User: Which surface of the target, a eukaryotic acyl carrier protein, does this antibody Fv cover?

Target: MLRSFAGRVGLLARLRPAAEAAGRDTGACAAVSGWRLFSTSFVDKKEAADRIIEVVKNFDKVDPAKVEASSHFARDLGLDSLDTTEVVMAIEEEFGIEIPDAEADKIQTVSDAIEFISTTPGAK

Starting Fv: VH: QITLKESGPTLVKPTQTLTLTCTVSGFSLTDYRVHWIRQPPGKALEWLGVISGGGPTRYNAAFMSRLTITKDNSKNQVVLTMNNMDPVDTATYYCARHISGKIAFAYWGQGTLVTVSS VL: DIQMTQSPSSLSASVGDRVTITCKASQDIKDRLAWYQQKPGKAPKLLIYDASSRHTGVPDRFSGSGYGTDFTFTISSLQPEDIATYFCQQQVSLPKTFGQGTKLEIK

Backbone model:
């Protein structure tokens, strides 16, 4: 049940990512498209924060009012280990990457996720 | 060298429980997820479920009531258990892993055909 | 669940022909689409991920494009060894879902 909602949460949070803007604008974005062919991109930390917070707010068990960058998944948002894994997977889906499980174990706050995403090559 | 290999029975009677083992090499089960995917003869691939390095699982809702995935990290084994088999469950069963850091299946076992018939 | 619809269901072409297969997603999946080749009795082989990125060792005659819901897979010059079934797969959400496949034959 929760995994189906995580997929929908990822789809709901897919609005206007940096990759979409870069991929469709033929004028200024021509250089950005060429950049993707030659280098790995990073998601801006502010953008990552905004998108991650929205993914977490849309998780069924989470009170959206409690979600901020400092929020701890277990202590502040009341998520158990299975729920936290589900939220982390929804974040992976939002950014088109798979977080290695050793690194996923270190993600316990929203800010941990923001830092990981903004420093991960190829996140979109 | 990353490899995955499925093993288990190839013939199962209706209502019986299927148990398949995926033995992996070249990576740690604590670091990477292993997925189970099946393909009925002549049909599309169907994703069954996944087990994460930390132990959590996710299942396709269509199979959730009769599907269990477990693992033994020290033996490099992932085990699929599917209860109450039916002839429509006849398929080739694969275990698979993503490319490191991406959501695409680059590593597949050779697959094992499981036939469910009286 | 995100449904993936391929067309055509089968295709016959000559060696050297340009071959095009399409895949349509029931929802916006951005560029998160993979393409696989599967030969009879074998596991699928990953060709393309993220709509257009070739996996290591895949010949450059195989290419992909698309964004959103409409995706295209192209073989620029068909070779005899390309006889196979080709599948798309959405990379966005669980359950991962696959196209029904396009069976490619040589005339």
């Amino acid at each position: 049940m929760l995994r189906s909602f995580a997929g929908r949460v990822g789809l709901l949070a897919r609005l206007r990512p940096a990759a979409e803007a870069a991929g469709r604008d033929t004028g200024a974005c021509a250089a950005v498209s060429g950049w993707r062919l030659f280098s790995t991109s990073f998601v801006d930390k502010k953008e990552a924060a905004d998108r991650i917070i929205e993914v977490v707010k849309n998780f069924d068990k989470v009170d959206p009012a409690k979600v901020e960058a400092s929020s701890h998944f277990a202590r502040d948002l009341g998520l158990d280990s299975l729920d936290t894994t589900e939220v982390v997977m929804a974040i992976e889906e939002e950014f088109g990457i798979e977080i290695p499980d050793a690194e996923a174990d270190k993600i316990q706050t929203v800010s941990d996720a923001i830092e990981f995403i903004s420093t991960t090559p190829g996140a979109k | 060298q990353i490899t995955l290999k499925e093993s288990g029975p190839t013939l199962v009677k209706p209502t019986q429980t299927l148990t398949l083992t995926c033995t992996v090499s070249g990576f740690s089960l604590t670091d990477y997820r292993v997925h189970w995917i099946r393909q009925p003869p002549g049909k599309a691939l169907e994703w069954l479920g996944v087990i994460s390095g930390g132990g959590p699982t996710r299942y396709n809702a269509a199979f959730m009531s009769r599907l269990t995935i477990t693992k033994d990290n020290s033996k490099n084994q992932v085990v699929l258990t599917m209860n109450n088999m039916d002839p429509v469950d006849t398929a080739t069963y694969y275990c698979a892993r993503h490319i490191s850091g991406k959501i695409a299946f680059a590593y597949w076992g050779q697959g094992t055909l499981v036939t469910v018939s009286s | 669940d995100i449904q993936m619809t391929q067309s055509p269901s089968s295709l016959s072409a000559s060696v050297g022909d340009r071959v095009t297969i399409t895949c349509k997603a029931s929802q916006d999946i951005k560029d998160r689409l993979a393409w696989y080749q599967q030969k009879p009795g074998k596991a699928p082989k990953l060709l393309i991920y993220d709509a257009s990125s070739r996996h290591t060792g895949v010949p450059d005659r195989f290419s992909g494009s698309g964004y959103g819901t409409d995706f295209t897979f192209t073989i620029s010059s068909l070779q005899p060894e390309d006889i196979a079934t080709y599948f798309c797969q959405q990379q966005v959400s669980l359950p991962k879902t696959f196209g029904q496949g396009t069976k490619l034959e040589i005339k």

Expert: It covers an acidic helical stretch, the adjoining loop from G96 to I99, nearby D101 and the terminal K124. All structures and binding effects here are computed, not measured. Binder residues carry a VH or VL label and are numbered sequentially along each chain; unlabelled residues are the target's. Each round builds on the template, the best design so far.

User: Evaluate VH G53R with VH Y59N: better binder, worse binder, or equivalent?

Expert: A far worse binder, by prediction. The backbone of VH G53 hydrogen-bonds to D101, while VH Y59 has no stable contact. The variant cannot be placed reliably on the target. Arginine may crowd the close approach that glycine allows, but the two mutations are not separated.

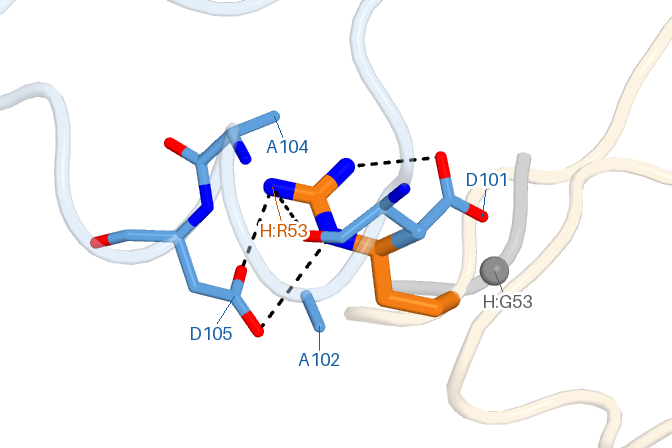
VH G53R near target D101 and D105, with the old residue gray, the new one orange and target residues blue. The close-ups each come from a single predicted structure, whose polar contacts are dashed; the text goes by what most predictions agree on, which may be fewer bonds.

User: Can the VH S52L variant out-bind the template?

Expert: Yes, it is predicted to. VH S52 only grazes D101, whereas leucine, in a shifted pose, also brushes T85 and M89. A larger nonpolar side chain plausibly suits the methionine, though these contacts are light. This variant becomes the template.

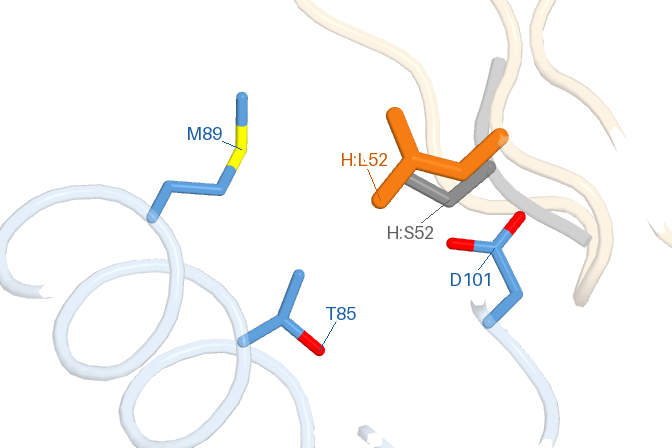
VH S52L beside target T85, M89 and D101.

User: Does VL L94T reduce affinity for the target?

Expert: No, predicted affinity seems steady. VL L94 lightly touches M89 and E93, and threonine keeps only the touch on E93. VL D50 also stops packing against K124. Neither loss appears to matter much, and the template stays.

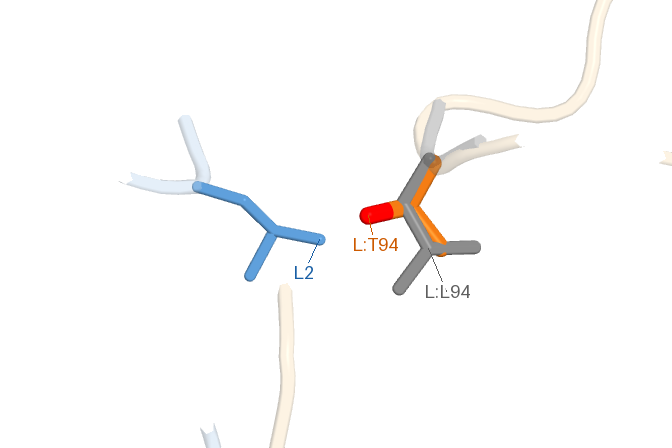
VL L94T with target L2, the old binder overlaid on the new pose.

User: Is VH R33P better, worse or equivalent?

Expert: Far worse, as modelled. VH R33 forms salt bridges with E92 and D101, rests against E98 and hydrogen-bonds to the I99 backbone. With proline, no dependable pose emerges. Proline has neither the charge nor the reach for this acidic cluster, and it may also distort the loop. Arginine stays.

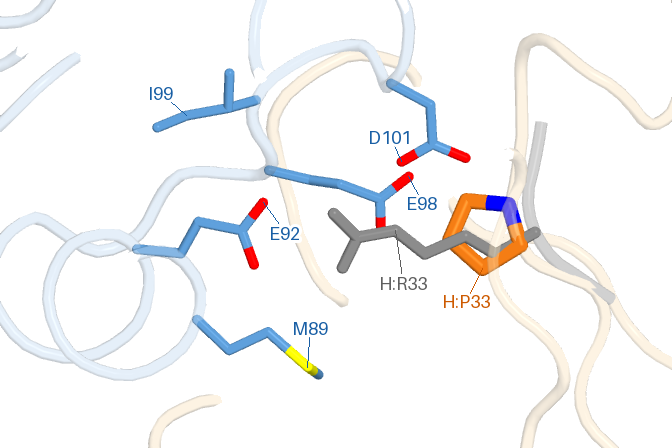
VH R33P overlaid on the earlier pose, with target E92, E98, I99 and D101.

User: Can VH I103L bind more tightly than the template?

Expert: Yes, the prediction is that it can. VH I103 packs against I97 alone, while leucine lies across G96, I97 and E98 as the pose shifts. The two side chains are the same size, so moving the branch point outward probably improves the fit to this loop. The mutation is carried forward.

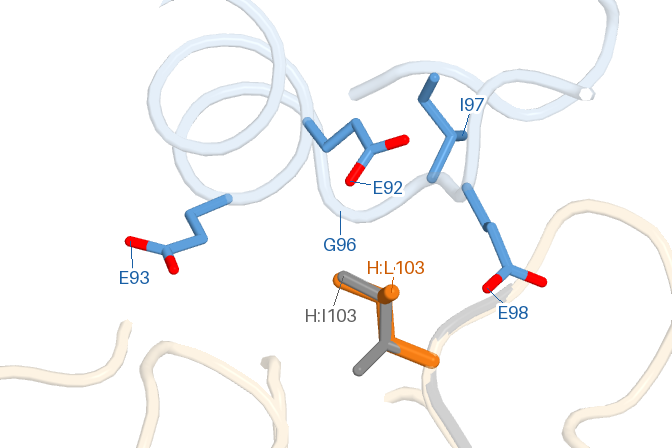
VH I103L with target G96, I97 and E98, the old binder overlaid on the new pose.

User: Does VH G53K weaken binding?

Expert: Yes, computed affinity drops sharply. The backbone hydrogen bond to D101 gives way to a salt bridge from lysine to D105, in a different pose. Both long, positive replacements here accompany large losses, which suggests that a close backbone approach is worth more than an added charge pair. The template keeps glycine.

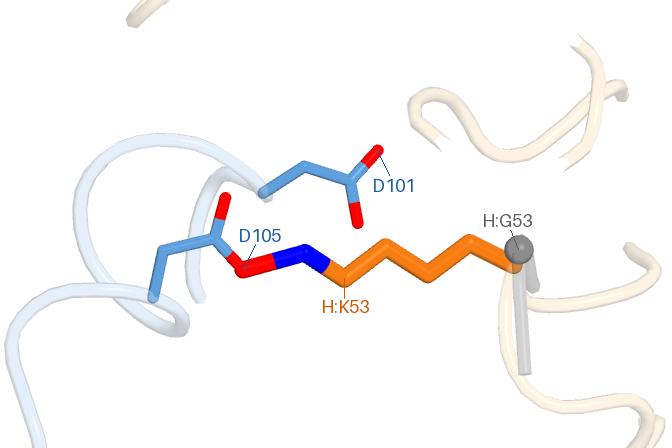
VH G53K with target D101 and D105, the old binder overlaid on the new pose.

User: Evaluate VH R33K with VL R32N: better, worse or equivalent?

Expert: A worse binder, by prediction. In this template, VH R33 pairs with E92, E98 and D101. Lysine keeps the two glutamates but loses D101, the packing on E98 and the bond to the I99 backbone. VL R32 hydrogen-bonds to the backbones of E94 and K124 and lies against G96 and K124, whereas asparagine has only a hydrogen bond to K124. Arginine's broad tip probably reaches more partners at both sites, though either mutation could be responsible. Neither is kept.

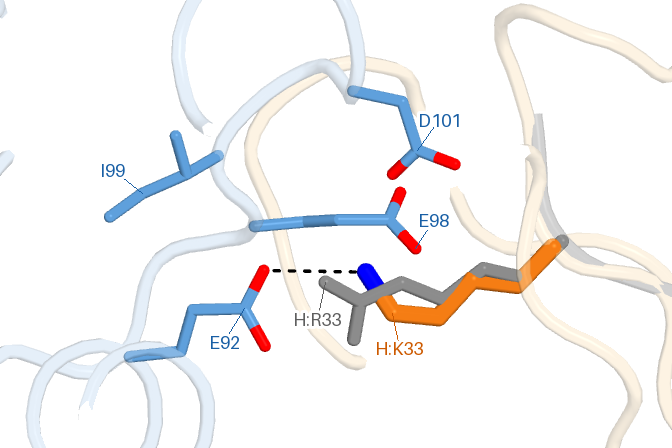
VH R33K with target E92, E98, I99 and D101, the old binder overlaid on the new pose.

User: Can VL D31S with VL Y49F out-bind the template?

Expert: No, it is predicted to fall short. VL D31 forms a salt bridge with K124, and serine finds no lasting contact. VL position 49, in the framework, has no stable contact with either ring. The lost charge pair is the likelier cause, although this round does not isolate it. The template is unchanged.

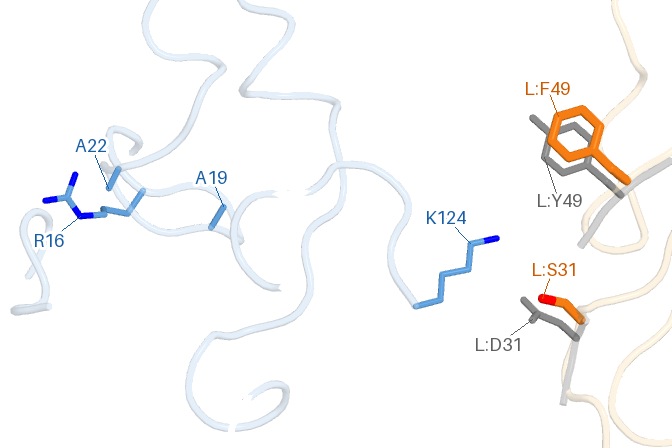
VL D31S and VL Y49F with target R16, A19, A22 and K124.

User: Does VH K102S with VL V92R reduce affinity?

Expert: Yes, modelled affinity seems to decrease. VH K102 sits near the like charge of K124, but it packs against G122 and hydrogen-bonds to that residue's backbone. Serine merely skims G96. VL V92 only grazes E93, while arginine bonds to the E93 backbone and pairs with E94. The pose shifts, and VH G101 loses its backbone hydrogen bond with E98. The losses apparently outweigh the gains, and both mutations are dropped.

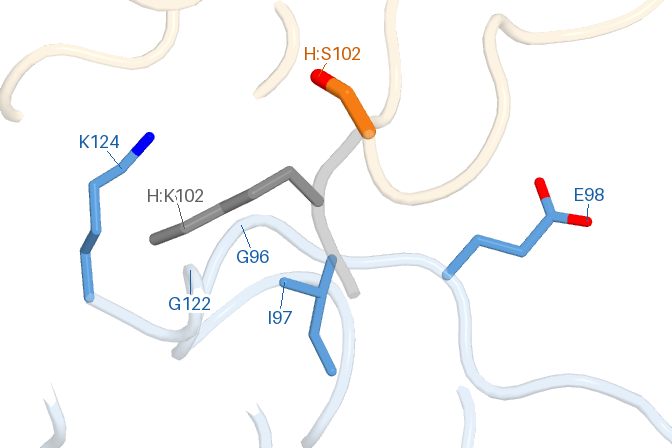
VH K102S with target G96, E98, G122 and K124.

User: How does VH L103N with VL D50Q rate: better, worse or equivalent?

Expert: Far worse, by prediction. In the template, VH L103 covers G96 through E98, and VL D50 packs against K124 and forms a salt bridge with it. The variant has no trustworthy pose. One mutation makes a nonpolar contact polar and the other removes a charge, so either or both could do the harm. The template stands.

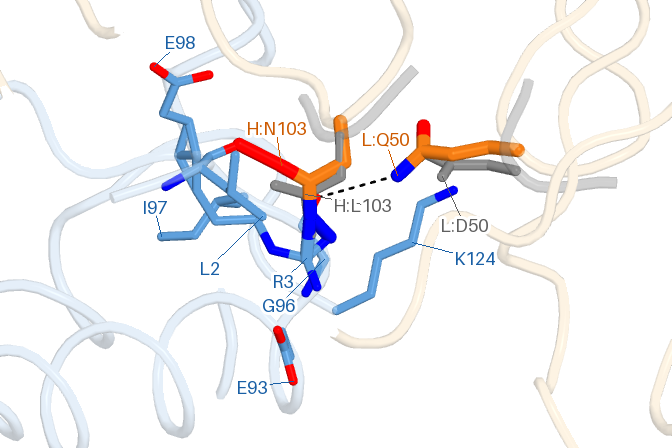
VH L103N and VL D50Q with target G96, I97, E98 and K124.

User: Can VH R33H with VH G101V out-bind the template?

Expert: No, it is expected to fall far short. VH R33 holds three salt bridges, and VH G101 bonds backbone to backbone with E98. The variant's placement is too uncertain to give new contacts. Histidine is shorter than arginine and mostly neutral, and valine may obstruct the backbone pairing, but their shares are unknown. Neither is carried forward.

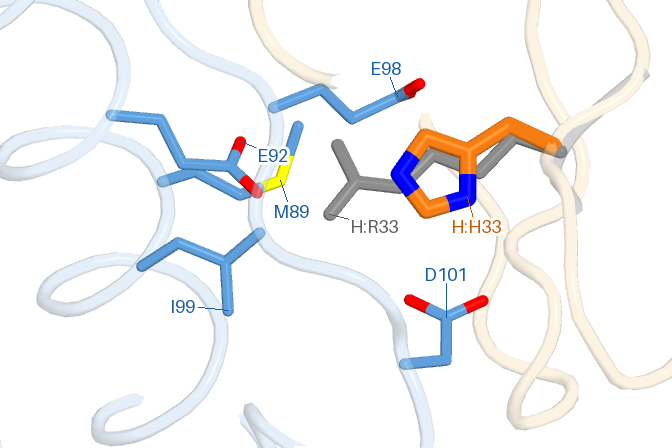
VH R33H overlaid on the earlier pose, with target E92, E98 and D101.

User: Does VL R32Y lower affinity?

Expert: Yes, predicted affinity falls. Tyrosine keeps the bond to the E94 backbone and the packing against G96 and K124, but loses the bond to the K124 backbone as the pose shifts. Removing a positive charge near R51 and K124 might seem helpful, yet arginine's extra hydrogen bond, or its attraction to a broadly acidic surface, may count for more. Arginine remains.

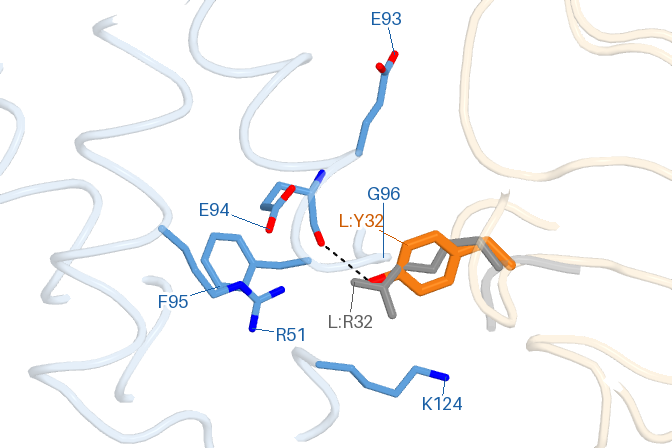
VL R32Y with target R51, E94, G96 and K124.

User: Evaluate VH R58L: better binder, worse binder, or equivalent?

Expert: About equivalent, as computed. In this template, VH R58 only brushes E86 and M89. Leucine settles against F5 and M89 in a shifted pose, but the added packing brings no clear benefit, and the contacts do not explain why. The template stays.

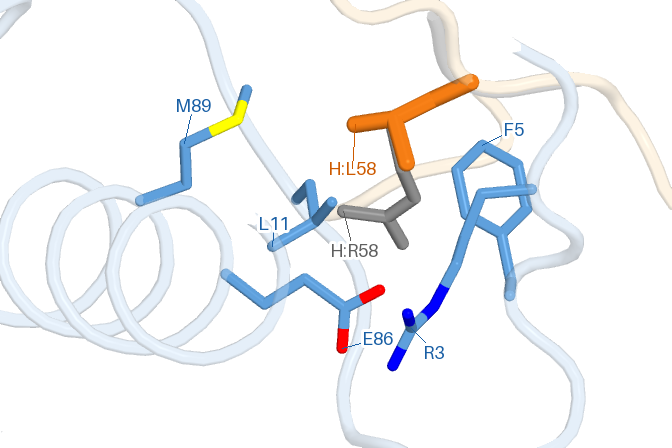
VH R58L with target F5, E86 and M89, the old binder overlaid on the new pose.

User: Can VH L103P with VL V92K out-bind the template?

Expert: Yes, it is predicted to. Where VL V92 hardly reaches E93, lysine forms a salt bridge with it. Proline at VH 103 keeps the packing on I97 but gives up G96 and E98. The pose shifts, and VL K30 loses a salt bridge with E94. The new charge pair may help, and proline may stiffen its loop, but neither can be credited alone. Both enter the template.

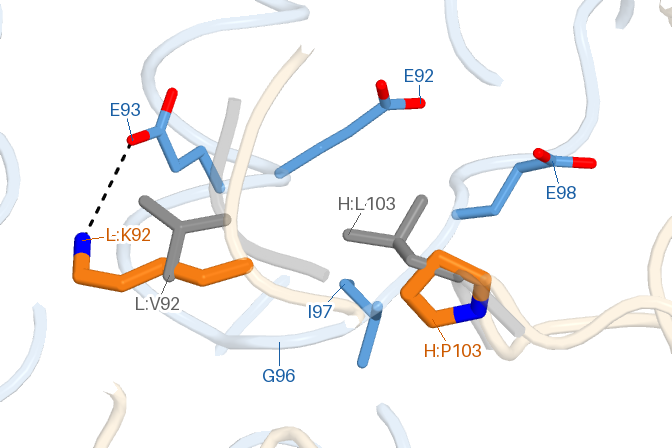
VH L103P and VL V92K with target E93, G96, I97 and E98.

User: Which design is best overall?

Expert: This last template, which is predicted to bind far better than the start. It differs from the start by VH S52L, VH I103P and VL V92K.

Final Fv: VH: QITLKESGPTLVKPTQTLTLTCTVSGFSLTDYRVHWIRQPPGKALEWLGVILGGGPTRYNAAFMSRLTITKDNSKNQVVLTMNNMDPVDTATYYCARHISGKPAFAYWGQGTLVTVSS VL: DIQMTQSPSSLSASVGDRVTITCKASQDIKDRLAWYQQKPGKAPKLLIYDASSRHTGVPDRFSGSGYGTDFTFTISSLQPEDIATYFCQQQKSLPKTFGQGTKLEIK

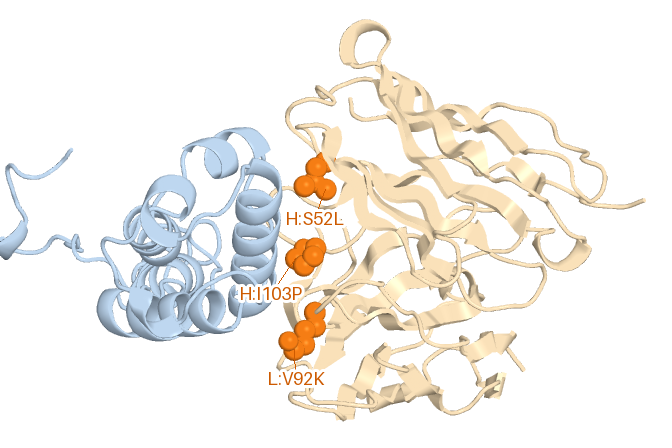
The final complex, with the target pale blue, the binder pale orange and side chains that differ from the start as orange spheres.

User: What does this target want from a binder?

Expert: The predictions favor arginine at VH 33, facing E92, E98 and D101, with VH H98 also engaging E98. They favor glycine at VH 53, and probably VH 101, where the binder's backbone bonds to the target. Leucine suits VH 52, and VH 103 does well with a nonpolar residue against I97: leucine, or proline when paired with VL K92 opposite E93. Arginine is preferred at VL 32, beside the E94 backbone and G96. Paired mutations also support keeping VL D31 and VL D50 around K124, and VH K102 against G122.

VH 58 and VL 94 each tolerate the substitution tried. The predictions argue against replacing VH R33 or VL R32, putting long side chains at VH 53, or neutralizing the acids beside K124. Even on this acidic surface, they do not favor a new salt bridge that comes at the cost of an existing backbone hydrogen bond.